The surface this nanobody comes to cover is a largely hydrophobic face of a helix, together with the neighbouring strands and a rim of loops bearing polar and charged side chains. It belongs to the target, an ATPase dynein-related AAA domain-containing protein from unclassified Caudoviricetes, and the sequence here may be just one domain of that protein.

Target sequence: MKEKILIIGRPGTGKTDLANVLAELMNYNLVEEVPSAQWLFVNAKPRTVYVSNSITRAEATVYLKDFTVIAVSNL

Starting nanobody: QWQLVESGGGLVQAGGSLRLSCTASGFTLSSRSTGWYRQTAGNEREWVAFIWGDGDINYADSVKGRFTISRDNAKNTVYLQMNSLKPEDTAVYYCATIIRRSGLYKLYWGQGTPVTVSS

Predicted starting complex, target first:
């Protein structure tokens, strides 16, 4: 069961497309422009897809252990 | 020549069971995320169940305990076992999978299989 989803990657990689697809598919809330891993650790809610241009995989691995982290890159 | 085909729908009395199948051809469902949706006339599609590429599973609250999603990689098929069916489960059931083509994420949908649950 995946309750909290964080999509990361550089601008223009299709993160918003994926986030919209997942949020629609699972009827989850969508929160974009998440500023930091610390903010997310404090504020995250279940059944929510988060999108960030600034959180790195390393930060997510260390601070956001209960998240499903999806990294998107360009082709 | 990709196809995603649902089957197993039909007429069943309340309290009964059906098993729906979603079979892919031209591509594989293993390691892909696939979900089941349903739609009644005049309404938006409602999510039912989702199996992630890693095998983790999520259900809508309305079907928890009654429906079971599963995947058989050898048959390239995702199933929805529907037990304790109610008249409100009457809908056209669709499967969908997330694909990435030409850098774009999108849903790839089946054609749907109708399910009618009579009282």
């Amino acid at each position: 069961m995946k309750e909290k989803i964080l999509i990361i990657g550089r601008p223009g990689t299709g993160k918003t497309d994926l986030a919209n697809v997942l949020a629609e598919l699972m009827n989850y809330n969508l929160v974009e422009e998440v500023p930091s891993a610390q903010w997310l650790f404090v504020n995250a809610k279940p059944r929510t897809v988060y999108v960030s241009n600034s959180i790195t995989r390393a930060e997510a691995t260390v601070y956001l252990k209960d998240f499903t982290v999806i990294a998107v890159s360009n082709l | 020549q990709w196809q995603l085909v649902e089957s197993g729908g039909g007429l069943v009395q309340a309290g009964g069971s059906l098993r729906l199948s979603c079979t892919a051809s031209g591509f594989t469902l293993s390691s892909r995320s696939t979900g089941w949706y349903r739609q009644t006339a005049g309404n938006e599609r409602e999510w039912v169940a989702f199996i992630w590429g890693d095998g983790d599973i999520n259900y809508a609250d309305s079907v928890k305990g009654r429906f079971t999603i599963s995947r058989d990689n050898a048959k390239n098929t995702v199933y929805l076992q529907m037990n304790s069916l109610k008249p409100e489960d009457t809908a056209v059931y669709y499967c969908a999978t997330i694909i990435r083509r030409s850098g774009l994420y999108k849903l790839y949908w089946g054609q749907g299989t109708p399910v009618t649950v009579s009282s």

All structures and outcomes described here come from computation, not from measurement. Residues are numbered sequentially along each chain, without an antibody numbering scheme. Each variant is built on the running best and compared with it. At first that is the starting design, which cannot be placed on the target with confidence.

## Variant 1: position 33

Replacing S with I at position 33, in CDR1, is predicted to boost binding. The nanobody now takes a defined position, with its I33 resting against L25 on the target helix. Serine is small and polar, so isoleucine probably helps by offering that leucine a hydrophobic partner. This variant becomes the running best.

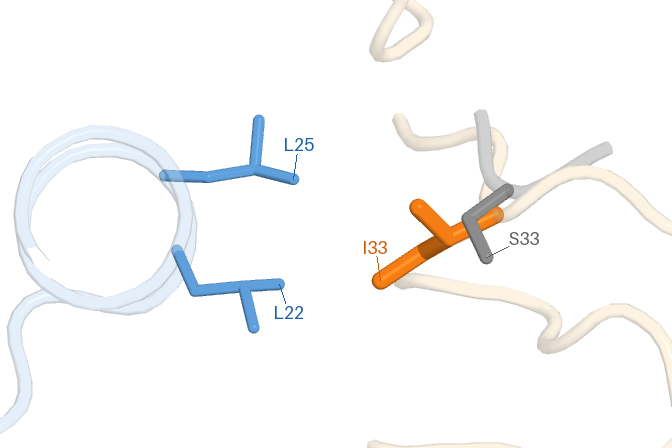
S to I at position 33, with the old side chain in gray, the new one in orange, and target residues L22 and L25 in blue. Here and below, any dashes link polar atoms that lie close in one sampled model; a bond that most other predictions lack is treated as absent in the text.

## Variant 2: position 103

G to T at position 103, in CDR3, leaves predicted binding about the same. Glycine only grazes target G14, whereas threonine lies against target T13. Elsewhere, binder I33 loses target L25 and binder W47 loses target N27, so gain and loss may cancel. The running best keeps its glycine.

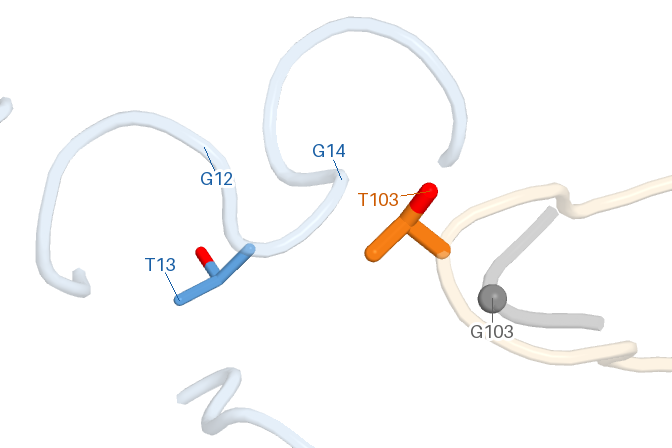
G to T at position 103, beside target G12, T13 and G14.

## Variant 3: position 105

With Y to N at position 105, also in CDR3, the nanobody is predicted to bind worse. The tyrosine spreads across target D17, L18 and V72, linking helix and strand. With asparagine, no reliable binding arrangement emerges, presumably because a short polar amide cannot cover the surface that the ring does. Tyrosine stays.

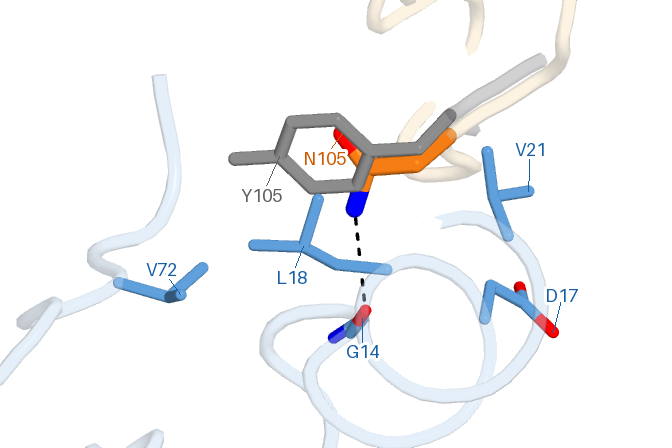
Y to N at position 105, with target G14, D17, L18, V21 and V72.

## Variant 4: position 33

I to M at position 33 is predicted to be harmless, though no help. This CDR1 side chain trades target L25 for L22, a turn away on the helix. Binder N58 also gains contact with target M26, while binder W47 parts from target N27. Either hydrophobic residue seems to suit this leucine-rich face, and isoleucine is retained.

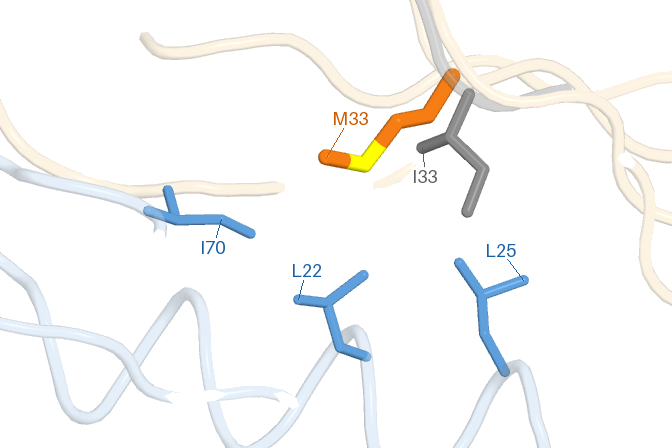
I to M at position 33, near target L22, L25 and I70.

## Variant 5: position 57

Predicted binding is essentially unchanged by I to L at position 57, in CDR2. Both side chains merely brush target M1, so their difference in shape probably matters little. Binder W47 loses target N27, and binder K64 moves away from the similarly charged target R47. The replacement is not kept.

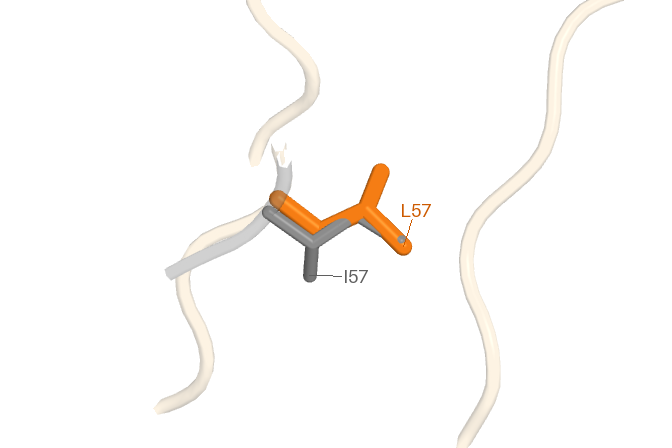
I to L at position 57, with no target residue near enough to be drawn.

## Variant 6: position 104

L to H at position 104, in CDR3, is predicted to be neutral. Leucine hardly reaches target D17, while histidine forms a hydrogen bond to it. Binder I98 also meets target L18, and binder K64 is no longer close to target R47. These look like gains, but a new hydrogen bond may only repay the cost of giving up bonds to water. Leucine remains.

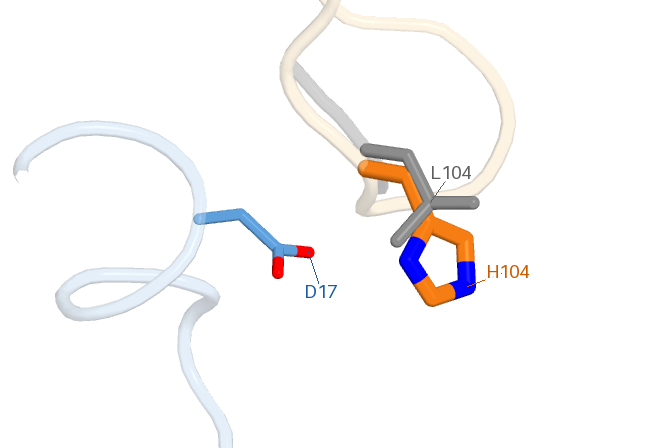
L to H at position 104, beside target D17.

## Variant 7: position 104

The variant with L to F at position 104 is predicted to bind about as well as the running best. Like leucine, phenylalanine makes only glancing contact with target D17. A larger hydrophobic group apparently finds nothing useful to cover beside this acidic residue, and it is not adopted.

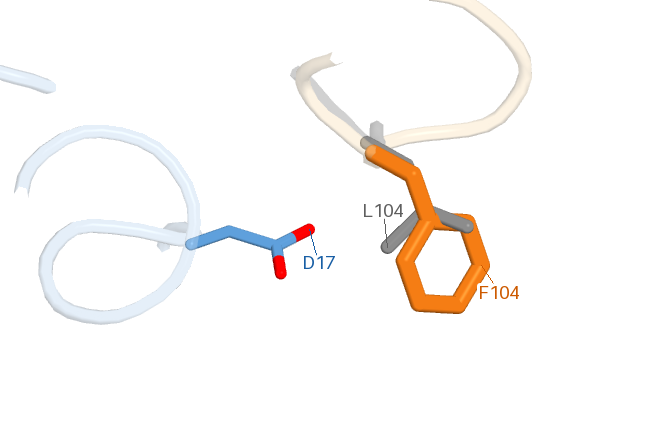
L to F at position 104, beside target D17.

## Variant 8: position 103

G to Y at position 103 makes no appreciable difference to predicted binding. In place of glycine's faint contact with target G14, the ring leans on target T13 and N74. As with threonine, binder I33 and W47 lose target L25 and N27, respectively. A side chain here may shift the nanobody, exchanging one contact for another. Glycine stays.

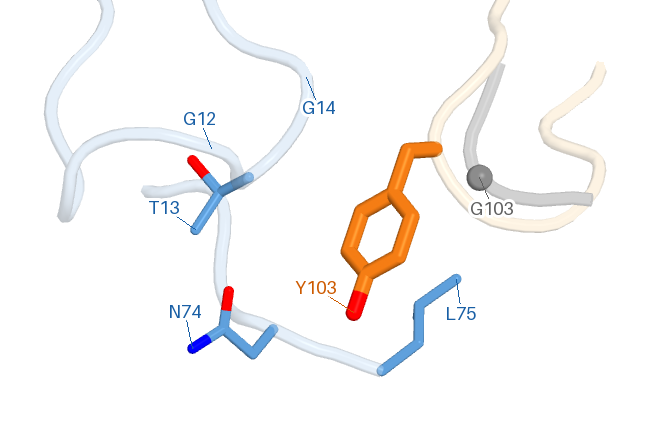
G to Y at position 103, with target G12, T13, G14, N74 and L75.

## Variant 9: positions 33 and 105

This variant combines I to M at position 33 with Y to H at position 105, and predicted binding is weaker. Before, binder I33 meets target L25 and binder Y105 covers target D17, L18 and V72. Afterwards the nanobody's placement is uncertain. Since methionine alone is harmless, histidine is the likely cause: although aromatic, it is smaller and more polar than tyrosine. Neither replacement is kept.

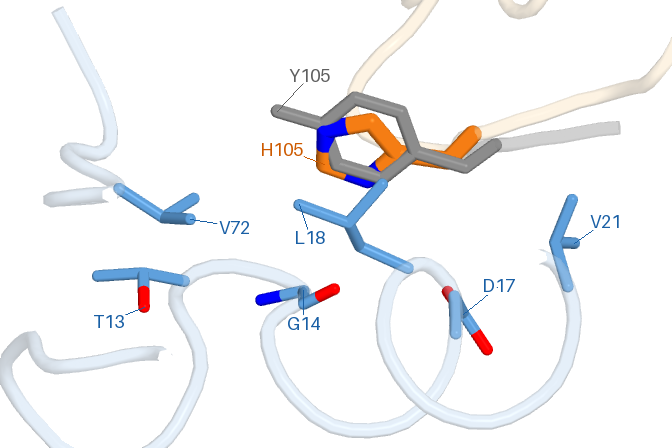
Y to H at position 105, with target T13, G14, D17, L18, V21 and V72.

## Variant 10: position 56

D to W at position 56, in CDR2, is predicted to diminish binding. The aspartate sits against target M1 and K2, hydrogen bonding to the M1 backbone and forming a salt bridge with K2. With tryptophan, the complex cannot be modelled confidently. Losing the charge pair is a plausible cause, and the added bulk may contribute. Aspartate is retained.

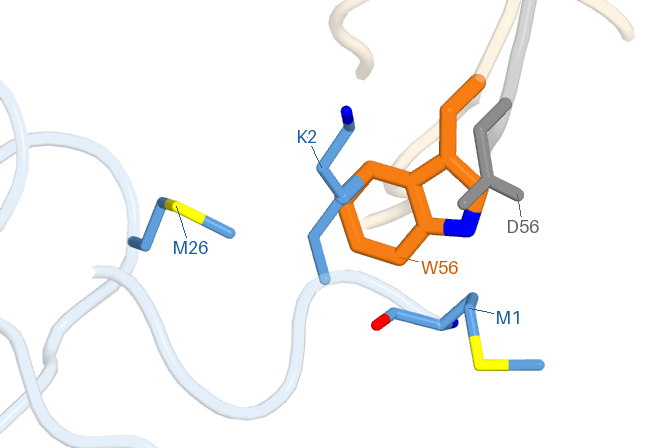
D to W at position 56, near target M1, K2 and M26.

## Variant 11: position 50

F to V at position 50, in CDR2, is predicted to be helpful. Valine touches target L25 and M26 just as phenylalanine does, and binder N58 gains contact with M26. The smaller hydrophobic side chain may let its neighbours settle more snugly against the end of the helix. V50 joins I33 in the running best.

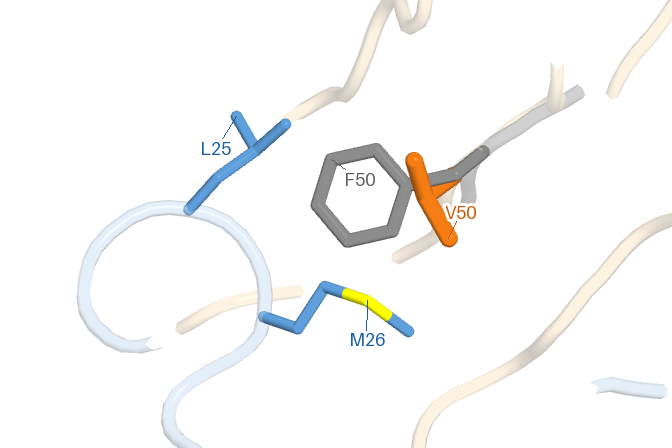
F to V at position 50, beside target L25 and M26.

## Variant 12: position 107

After L to V at position 107, in CDR3, predicted binding is weaker. Leucine spans target V21, E24 and L25, but valine reaches only L25. The binder's framework residue Y37 also loses its hydrogen bonds to the backbone of target E24 and L25. Binder I33 gains target L22, and binder W52 exchanges target K2 for T68 and I70, evidently without making up the loss. Leucine's extra reach seems to matter, and it stays.

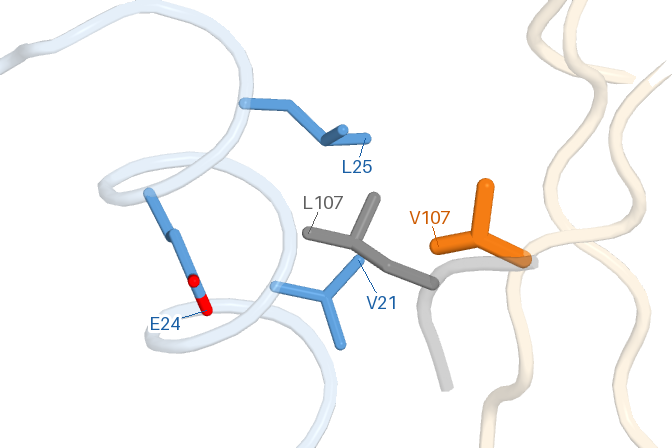
L to V at position 107, with target V21, E24 and L25.

## Variant 13: positions 52 and 58

W to F at position 52 and N to Q at position 58, both in CDR2, are together predicted to boost binding greatly. The tryptophan contacts target K2, I5, L22 and M26. Phenylalanine keeps I5 and M26 but swaps the others for the strand residues T68 and I70.

The asparagine touches target M1 and M26 and hydrogen bonds to Y28 and the K2 backbone. Glutamine, one carbon longer, lies along target K2, E3 and M26, with hydrogen bonds to Y28, T68 and the K4 backbone.

The wider interface adjusts too. Binder I33 gains target L22, while binder W47 meets target Y28 and hydrogen bonds to the M26 backbone. Binder D54 loses its salt bridge to target K2, and binder Y37 and D56 lose hydrogen bonds to the backbone of target E24 and M1, respectively. A smaller ring and a longer amide may fit the strands better, but neither is tested alone, so the credit cannot be divided. Both enter the running best.

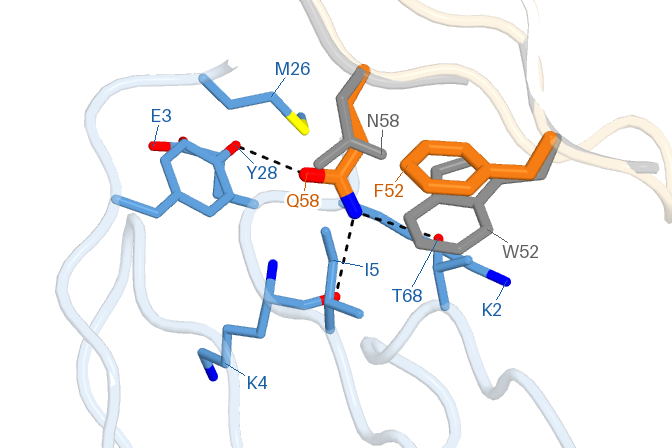
W to F at position 52 and N to Q at position 58, with the old binder laid onto the new pose, near target K2, E3, K4, I5, M26, Y28 and T68.

## Variant 14: position 56

D to P at position 56 is predicted to be very harmful. In the running best, the aspartate now contacts target K2 and T68, with a salt bridge to the first and a hydrogen bond to the second. Proline still touches T68 but supplies neither polar interaction, which probably explains the drop. New contacts from binder F52 to target L22 and binder Y105 to target G14 do not compensate. Aspartate stays.

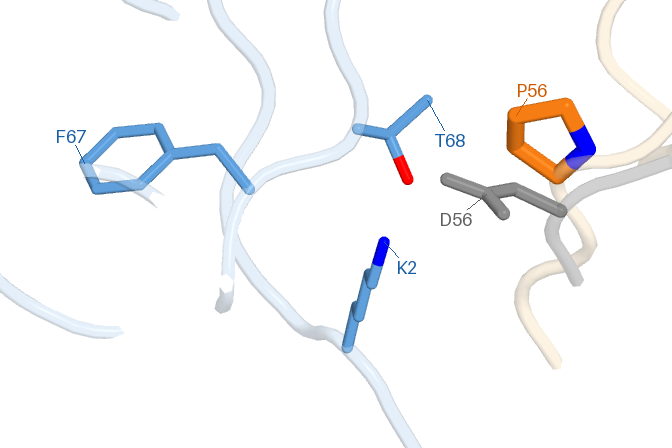
D to P at position 56, with target K2, F67 and T68.

## Variant 15: positions 98 and 104

With I to Y at position 98 and L to D at position 104, both in CDR3, the nanobody is predicted to bind far worse. Binder I98 nestles among target L18, V21 and L22, while binder L104 skims target D17. The variant has no dependable placement. Tyrosine may be too bulky for the hydrophobic patch, and the new aspartate may repel D17. Either or both could be responsible, and neither is kept.

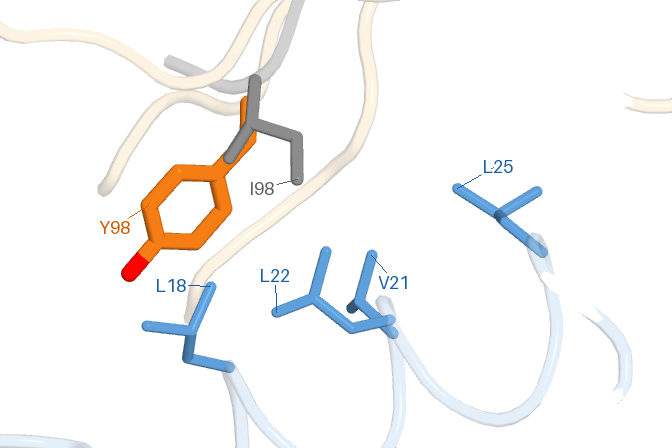
I to Y at position 98, with target L18, V21, L22 and L25.

## Variant 16: positions 56 and 104

Pairing D to P at position 56 with L to F at position 104 makes predicted binding much weaker. Proline again touches target T68 without the hydrogen bond or the salt bridge to K2, and phenylalanine, like leucine, scarcely meets target D17. Binder F52 gains target L22, while binder Q58 loses target K2. Proline is the likely cause, since it is very harmful alone, whereas F104 is neutral in an earlier background. The running best is unchanged.

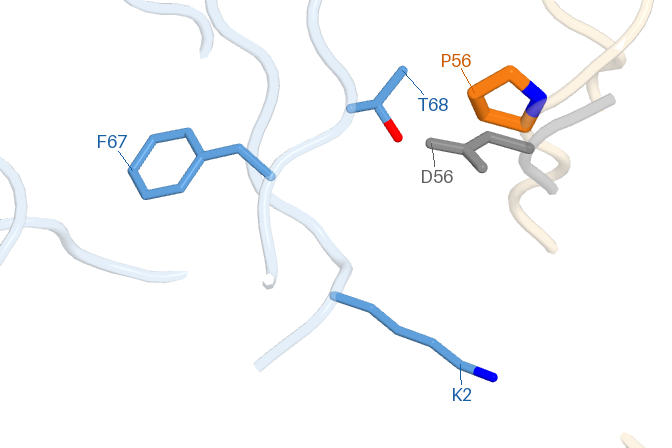
D to P at position 56, shown near target K2, F67 and T68.

## Variant 17: position 56

D to G at position 56 is predicted to diminish binding sharply. Aspartate's links to target K2 and T68 vanish, and glycine makes no lasting contact. Binder Q58 also gives up its hydrogen bonds to target T68 and the K4 backbone, bonding to the K2 backbone instead. Flexible glycine, rigid proline and bulky tryptophan all fare poorly, which points to the missing carboxylate as the shared problem. Aspartate is kept.

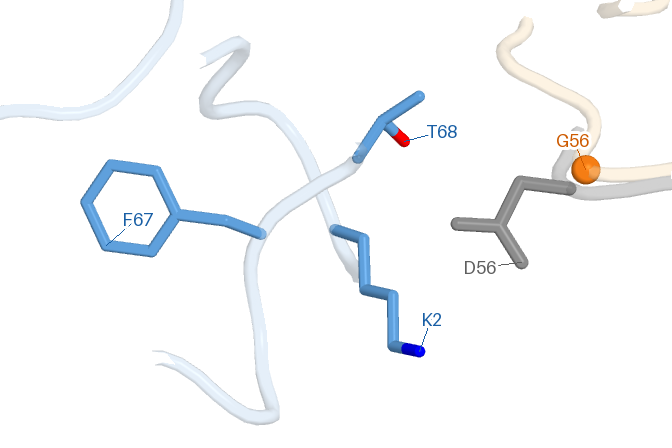
D to G at position 56, with target K2, F67 and T68.

## The resulting design

The overall best is variant 13, which carries S to I at position 33, F to V at position 50, W to F at position 52 and N to Q at position 58. It is predicted to bind far better than the starting design, and its interface is modelled with confidence.

Final sequence: QWQLVESGGGLVQAGGSLRLSCTASGFTLSSRITGWYRQTAGNEREWVAVIFGDGDIQYADSVKGRFTISRDNAKNTVYLQMNSLKPEDTAVYYCATIIRRSGLYKLYWGQGTPVTVSS

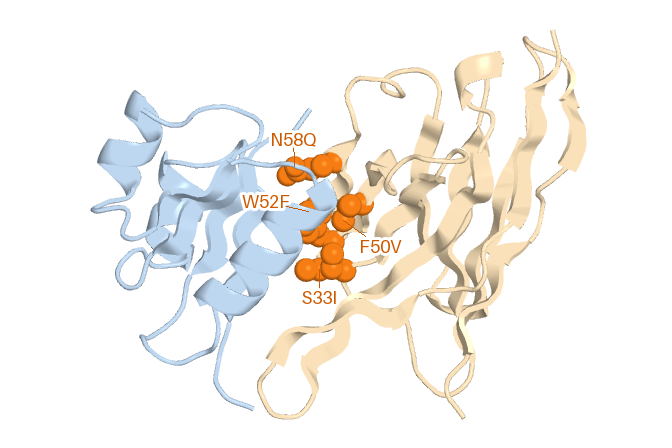
The whole final complex, with the target in pale blue, the binder in pale orange, and side chains that differ from the start as orange spheres.

## What this target wants

The predictions favor hydrophobic cover for the target helix at L18, V21, L22, L25 and M26. The binder supplies it with isoleucine at 33, where methionine also serves, a compact valine at 50, isoleucine at 98, tyrosine at 105 and leucine at 107. Framework residues Y37 and W47 extend that cover.

At the target's strands and adjoining loops, they favor the binder pair F52 and Q58: a ring against target I5 and I70, and a long amide that hydrogen bonds to target Y28, T68 and the K4 backbone. Aspartate at binder position 56, facing target K2 and T68, is preferred over every alternative tried. Binder D61 and K64 form salt bridges with target R47 and E3, though their value is untested.

The changes to avoid, on these predictions, are removing binder D56, shortening L107, putting a smaller polar residue in place of Y105, and combining tyrosine at 98 with aspartate at 104. The single replacements tried at the peripheral binder positions 57, 103 and 104 bring no predicted gain, even when they add a contact.